Client: A proline on one of the target's helices sits in the middle of this site. The target is an HTH cro/C1-type domain-containing protein from Bacillota, with this sequence: MKHRKEPPGDKNIIGTRVVALRKAKKMKQKEFLARLQTVGLDISPTSLSRLEGQYRLVQDYEVVAIAKALDVSVRELLGEASE

The starting design is a 92-residue minibinder: SELSEEEKIRRARELARRIIELVEKDPKLRRLLRRAMDPGAPPYEVFAFLEYIIENSSDEELRRAARELLDVLMNLKAPPEEAVAIVREEYQ

How do they meet?

Consultant: Everything I say about structures and binding comes from computed predictions, not measurements. That proline, Pro45, lies against Leu70 and Met74 of the binder's fourth helix. The binder's third helix covers target Thr46, Ser49, Arg50 and Tyr55, and the preceding loop meets the target's N-terminal tail. I'll call the best design so far the template.

Client: The first round pairs N75F with L76G. Binder Asn75, in helix 4, rests on target Lys30, while Leu76, in the following loop, grazes target Lys28. How does the pair look for binding?

Consultant: Poor; predicted binding deteriorates sharply, and the template stays. No reliable bound arrangement emerges. Phenylalanine may suit the charged surroundings badly, or glycine may loosen the loop, but the effects can't be separated.

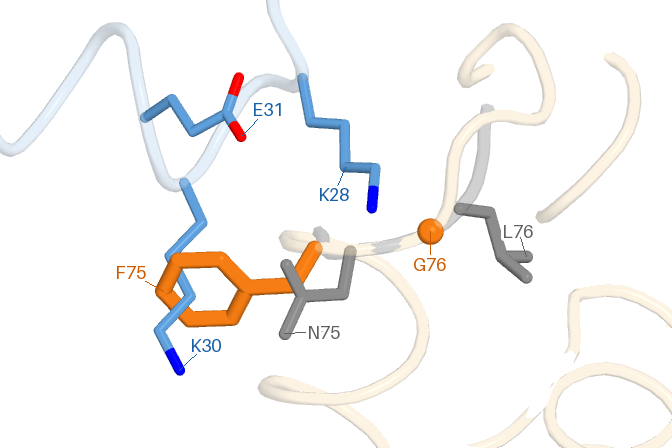
N75F and L76G are laid onto the earlier pose near target Lys28, Lys30 and Glu31, with old side chains gray, new ones orange and target residues blue. Each close-up shows one of several predicted models, with close polar atoms joined by dashes; some don't hold up in repeat predictions, and the text doesn't count them.

Client: Binder Asp38, in the loop before helix 3, leans on target His3. Is the D38T variant predicted to bind worse than the template?

Consultant: Yes, far worse, so it is dropped. The binder can't be placed with confidence. Threonine branches close to the backbone, which might distort this loop.

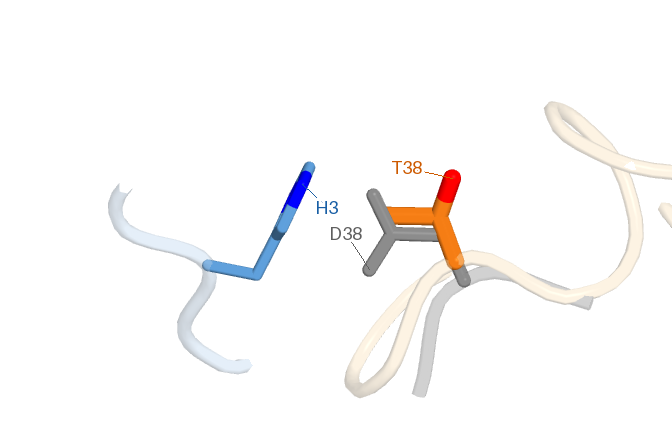
D38T is laid onto the earlier pose beside target His3.

Client: Binder Lys77, in the loop after helix 4, just brushes target Lys28. Does K77S improve complementarity?

Consultant: Yes, modelled binding improves, and this becomes the template. Serine still only brushes Lys28, while binder Asp71 now nestles against its salt-bridge partner, target Lys30. Removing a positive charge near these lysines probably eases repulsion.

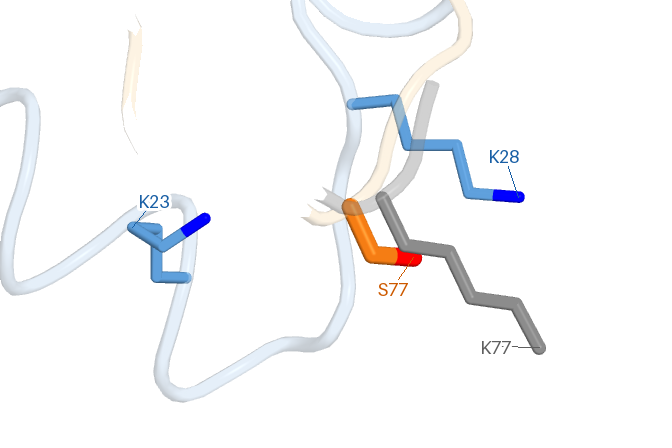
K77S is shown with target Lys23 and Lys28.

Client: Binder Val72, in helix 4, has no lasting contact with the target. Does V72I show enhanced predicted affinity?

Consultant: No, it is comparable, and valine stays. Isoleucine doesn't engage the target either, so its extra carbon seems to add nothing.

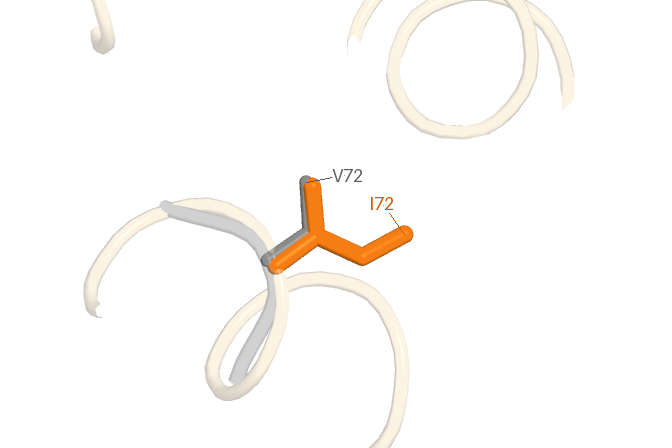
V72I is shown with no target residue close enough to draw.

Client: Binder Ile19 lies in helix 1, away from the interface. Rank I19V against the template: which should bind more strongly?

Consultant: The template is predicted to, and we keep it. Valine also misses the target, so contacts don't explain the decline. Slightly looser packing within the binder is one possibility.

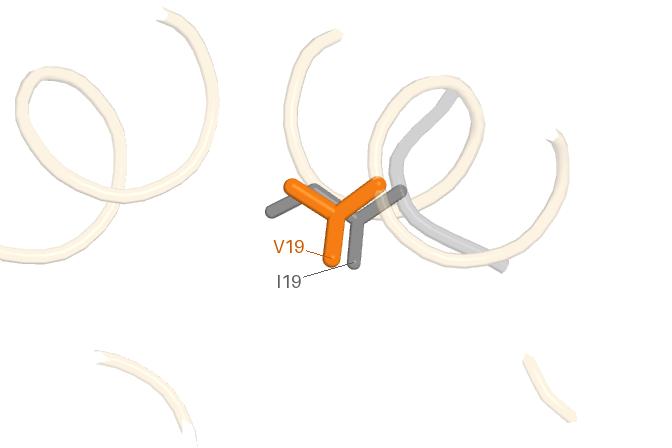
I19V is shown with no target residue in range.

Client: Binder Leu70 sits against target Pro45. How does L70R look?

Consultant: Poor; computed binding falls steeply, so leucine stays. Arginine still reaches Pro45, but binder Asp71 loses its packing and salt bridge with target Lys30, and binder Phe47 leaves target Ser49. Proline's nonpolar ring probably prefers leucine, and the new positive charge may compete for Asp71.

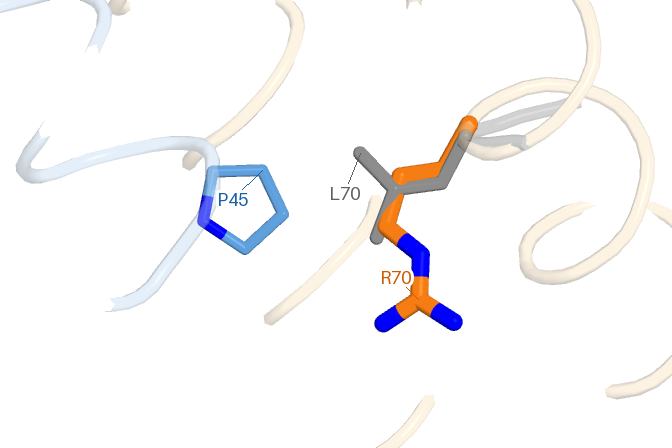
L70R is shown with target Pro45.

Client: Binder Phe47, in helix 3, touches target Thr46 and Ser49, and its backbone hydrogen-bonds to Thr46. Is F47Y expected to bind worse than the template?

Consultant: No, it is predicted to bind better, and it becomes the template. Tyrosine keeps that packing, extends it to target Gln29 and Pro45, and hydrogen-bonds to Gln29, although binder Glu51 stops packing against Thr46. The hydroxyl plausibly lets the ring use the polar edge of this patch.

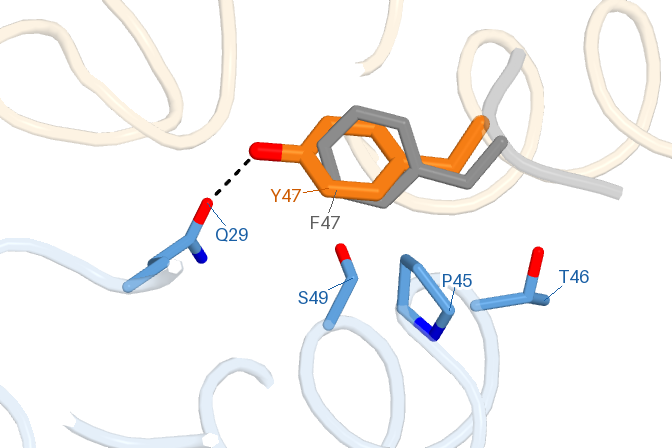
F47Y is shown with target Gln29, Pro45, Thr46 and Ser49.

Client: Binder Ala78, in the loop after helix 4, has no regular partner on the target. Does A78V improve the fit?

Consultant: No, predicted binding is unchanged, and alanine stays. Valine finds no partner either. A backbone hydrogen bond forms between binder Gly40 and target Glu6, without evident benefit.

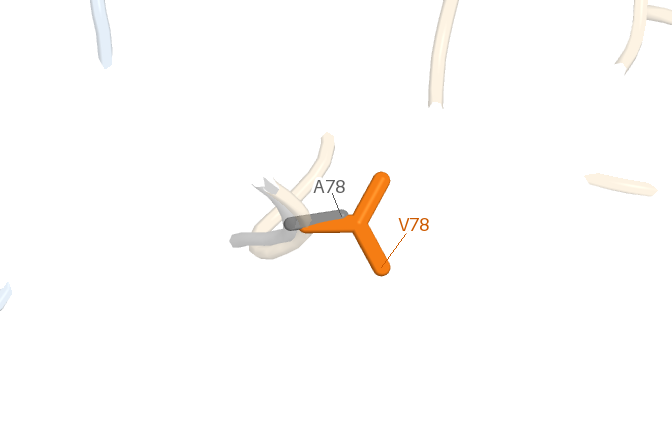
A78V is shown with no target residue near enough to include.

Client: The next round combines R34I and Y47V. Binder Arg34, in helix 2, is off the interface, while Tyr47 spans target Gln29, Pro45, Thr46 and Ser49. Is predicted affinity enhanced?

Consultant: No, it is comparable, so the template stands. Valine keeps Pro45 and Thr46 but gives up Gln29 and Ser49, and binder Glu45 no longer sits near the like-charged target Glu6. Covering the central patch may be enough, or R34I may offset a loss; this pair can't tell us which.

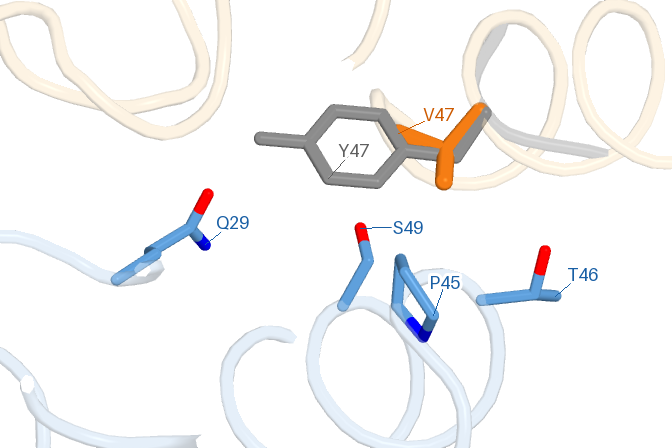
Y47V is shown with target Gln29, Pro45, Thr46 and Ser49.

Client: Now take D38S with P79D. In this template, binder Asp38 lies against target Arg4, forming a salt bridge and a hydrogen bond to its backbone. Binder Pro79, in the loop after helix 4, skims target Lys23. Which ranks higher, variant or template?

Consultant: The variant is predicted to bind more strongly and takes over as template. Ser38 has no persistent contact, whereas Asp79 lies against Lys23 and forms a salt bridge. Binder Gly40 also gains a backbone hydrogen bond with target Glu6, and binder Asn75 settles against target Lys30. The new charge pair is a plausible cause, though this round alone can't assign credit.

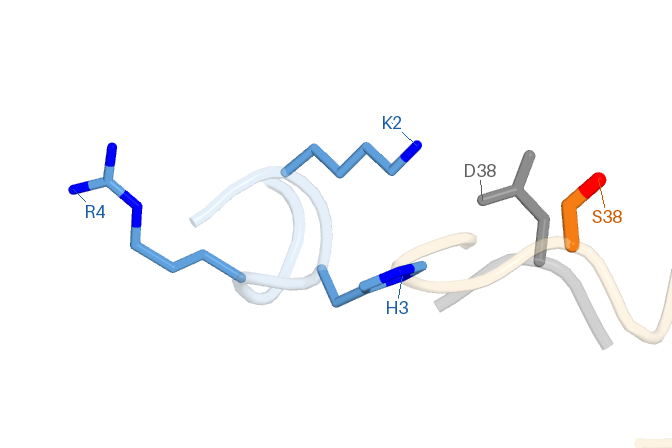
D38S is shown with target Lys2, His3 and Arg4.

Client: S38D puts aspartate back where the binder's serine holds nothing. How does that look?

Consultant: Unremarkable, with modelled binding unchanged, so serine stays. The restored aspartate makes no stable contact either. This suggests that P79D supplied the previous gain. Since both serine and aspartate work here, threonine's trouble may be its branched shape rather than the missing charge.

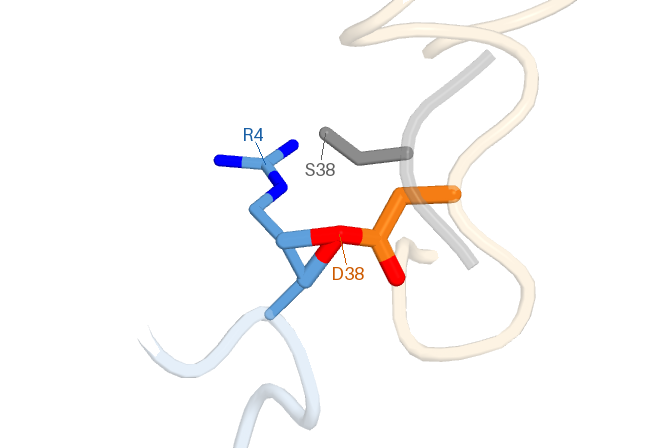
S38D is shown with target Arg4.

Client: Y47F removes the hydroxyl from binder Tyr47, which hydrogen-bonds to target Gln29. Is this variant predicted to be worse?

Consultant: No, it looks equivalent, and tyrosine stays. Phenylalanine loses Gln29 but still covers target Pro45, Thr46 and Ser49, and binder Glu51 regains its packing on Thr46. The hydroxyl's earlier advantage therefore seems to depend on the surrounding sequence.

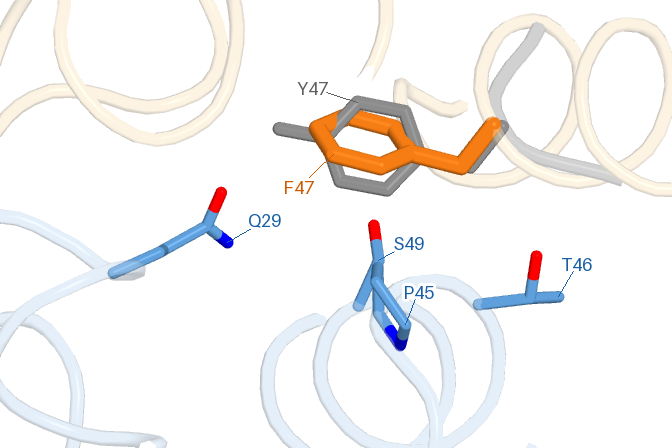
Y47F is shown with target Gln29, Pro45, Thr46 and Ser49.

Client: Binder Met74 fits against target Gln29, Lys30 and Pro45, with backbone-to-backbone hydrogen bonds to Gln29 and Lys30. Does M74Y improve complementarity?

Consultant: No, predicted binding worsens greatly, and methionine stays. Tyrosine touches the same residues but loses the backbone bond to Gln29. Binder Pro80 now meets Gln29, and binder Glu81 forms a salt bridge with target Lys5, without making up the loss. A rigid, bulky ring probably displaces a backbone that flexible methionine lets sit close.

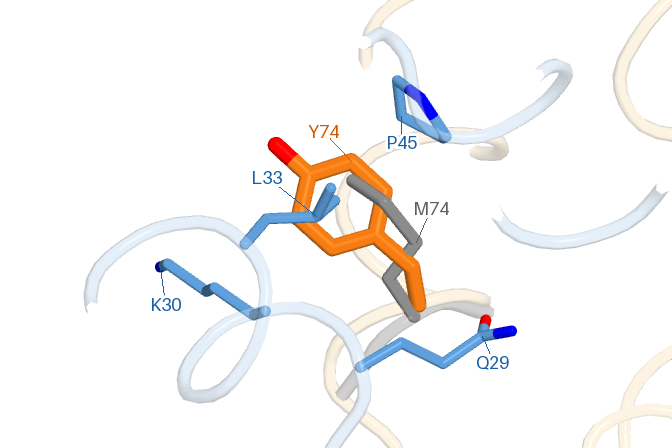
M74Y is shown with target Gln29, Lys30, Leu33 and Pro45.

Client: Y47F and A78V now come together. Binder Tyr47 reaches from target Gln29 across Pro45, Thr46 and Ser49, while Ala78 stays clear. Is computed affinity enhanced?

Consultant: No, it is diminished, so the template holds. Phenylalanine keeps Thr46 and Ser49 but loses both Gln29 and Pro45. Valine remains unengaged, and binder Glu51 gains packing on Thr46. Each substitution was neutral alone, A78V on an earlier template, so small costs may be adding up.

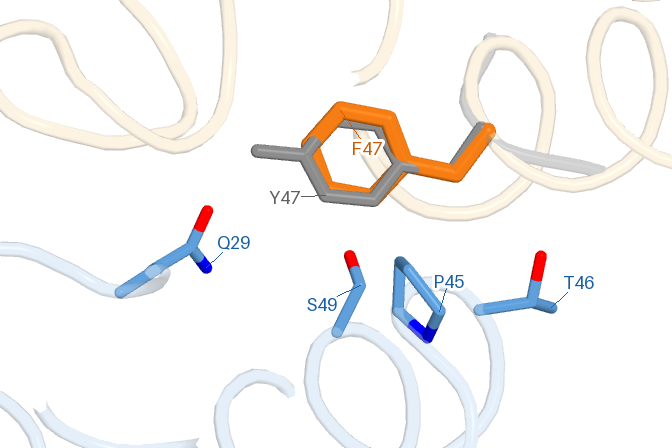
Y47F, from the pair with A78V, is shown with target Gln29, Pro45, Thr46 and Ser49.

Client: Binder Gly40, in the loop before helix 3, shares a backbone hydrogen bond with target Glu6. Which ranks higher, G40N or the template?

Consultant: Neither; their predicted binding is equivalent, and glycine stays. Asparagine loses that bond and only grazes target Lys5 and Glu6, while binder Glu51 picks up contact with target Pro45. This link to the tail seems dispensable.

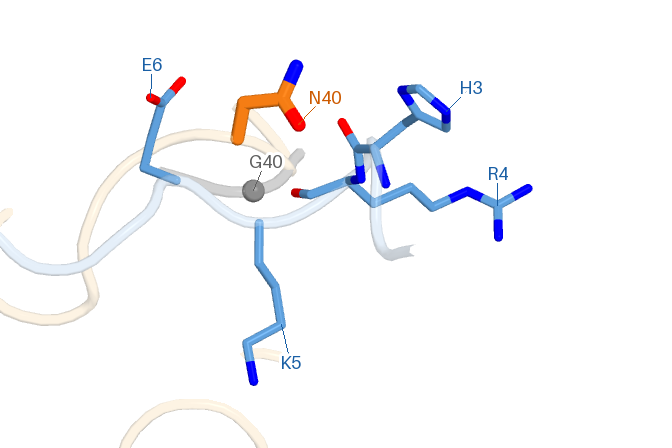
G40N is shown with target His3, Arg4, Lys5 and Glu6.

Client: Neither Ile19 nor Ser38 of the binder consistently touches the target. How does I19V with S38D look?

Consultant: Unremarkable; expected binding is unchanged, and neither is adopted. Val19 stays off the interface, and Asp38 just reaches target His3. Binder Glu51 gains packing on target Thr46, and binder Glu81 pairs with target Lys5. The earlier penalty for I19V doesn't recur, so it may depend on context.

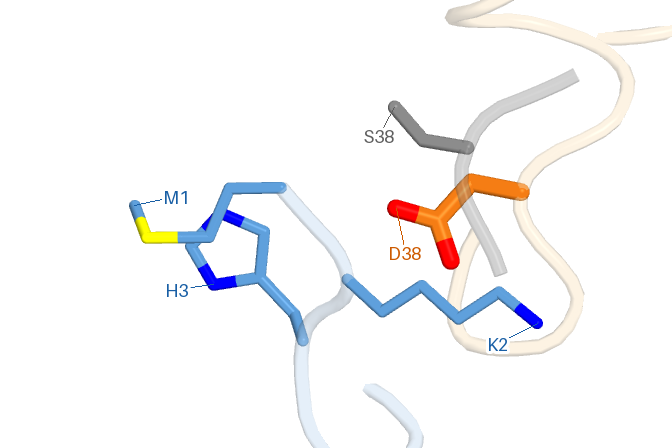
S38D is shown with target Met1, Lys2 and His3.

Client: V72I and A78V together enlarge two binder residues that lack regular target contacts. Is that variant predicted to bind worse?

Consultant: No, it comes out equivalent, and the template is retained. Neither new side chain engages the target. Binder Glu51 gains contact with target Pro45, and binder Gly40 loses its bond to target Glu6, again suggesting that this bond matters little.

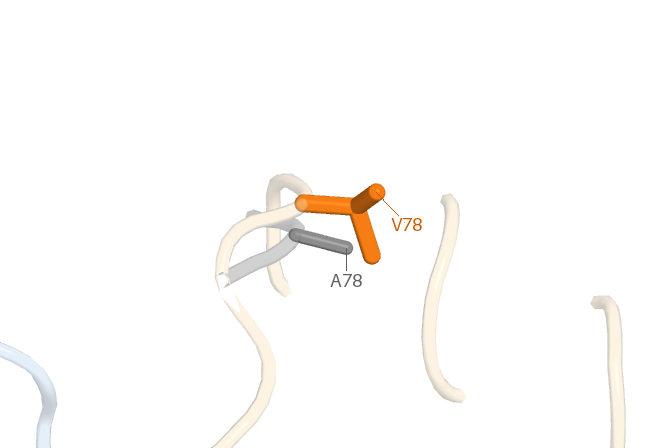
A78V, from the pair with V72I, is shown with no target residue close enough to draw.

Client: Binder Glu81, in helix 5, lightly touches target Lys5. Does E81Q improve the fit?

Consultant: No, modelled binding is unchanged, so glutamate stays. Glutamine brushes target Glu6 instead, and binder Glu51 gains contact with target Pro45. A charge so loosely engaged with the tail probably contributes little.

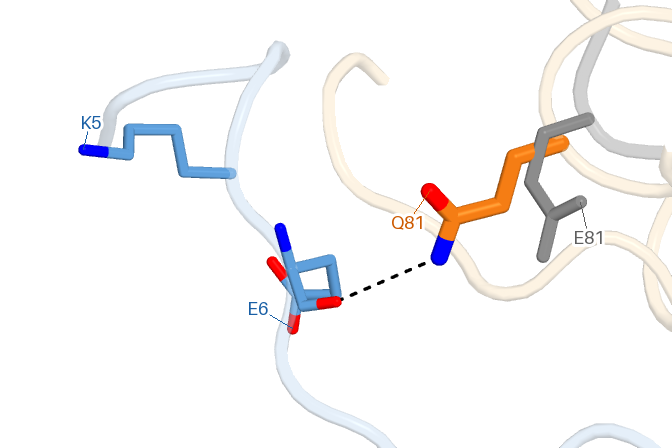
E81Q is shown with target Lys5 and Glu6.

Client: Which design is best overall?

Consultant: The template carrying D38S, F47Y, K77S and P79D. It is predicted to bind far better than the start, and its interface is modelled with confidence. Its sequence is: SELSEEEKIRRARELARRIIELVEKDPKLRRLLRRAMSPGAPPYEVYAFLEYIIENSSDEELRRAARELLDVLMNLSADPEEAVAIVREEYQ

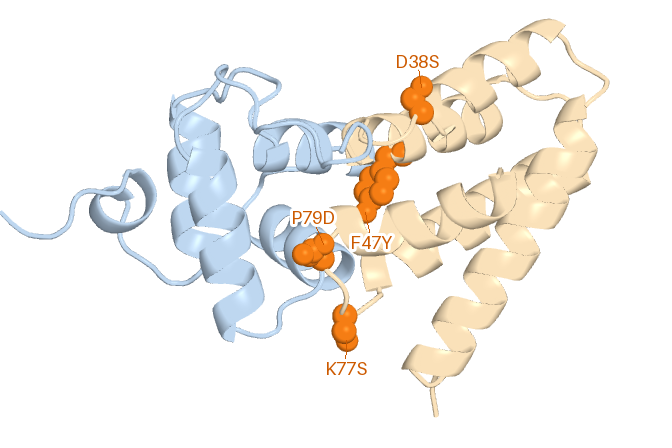
The final complex is shown with the target pale blue, the binder pale orange and the side chains that differ from the start as orange spheres.

Client: What does this target want from a binder?

Consultant: The predictions favor nonpolar cover for target Pro45, from leucine at binder position 70 and flexible methionine at 74, whose backbone bonds to target Gln29 and Lys30. Tyrosine is the most dependable choice at binder position 47, though phenylalanine and valine match it in some settings. Binder Tyr44, Ala48 and Glu51 hold the neighboring surface around target Thr46 and Ser49, but no substitution tests them.

Near target Lys23, Lys28 and Lys30, the predictions favor acidic or small polar residues on the binder: Asp71 and Asp79 for salt bridges, and serine in place of lysine at 77. Individual contacts with the target's tail appear to matter less, and enlarging binder residues 72 and 78 brings no gain.

On the binder, they argue against arginine at 70, a bulky ring at 74, threonine at 38, and N75F together with L76G. They also favor checking combinations, because substitutions that look harmless separately, such as Y47F and A78V, can weaken predicted binding together.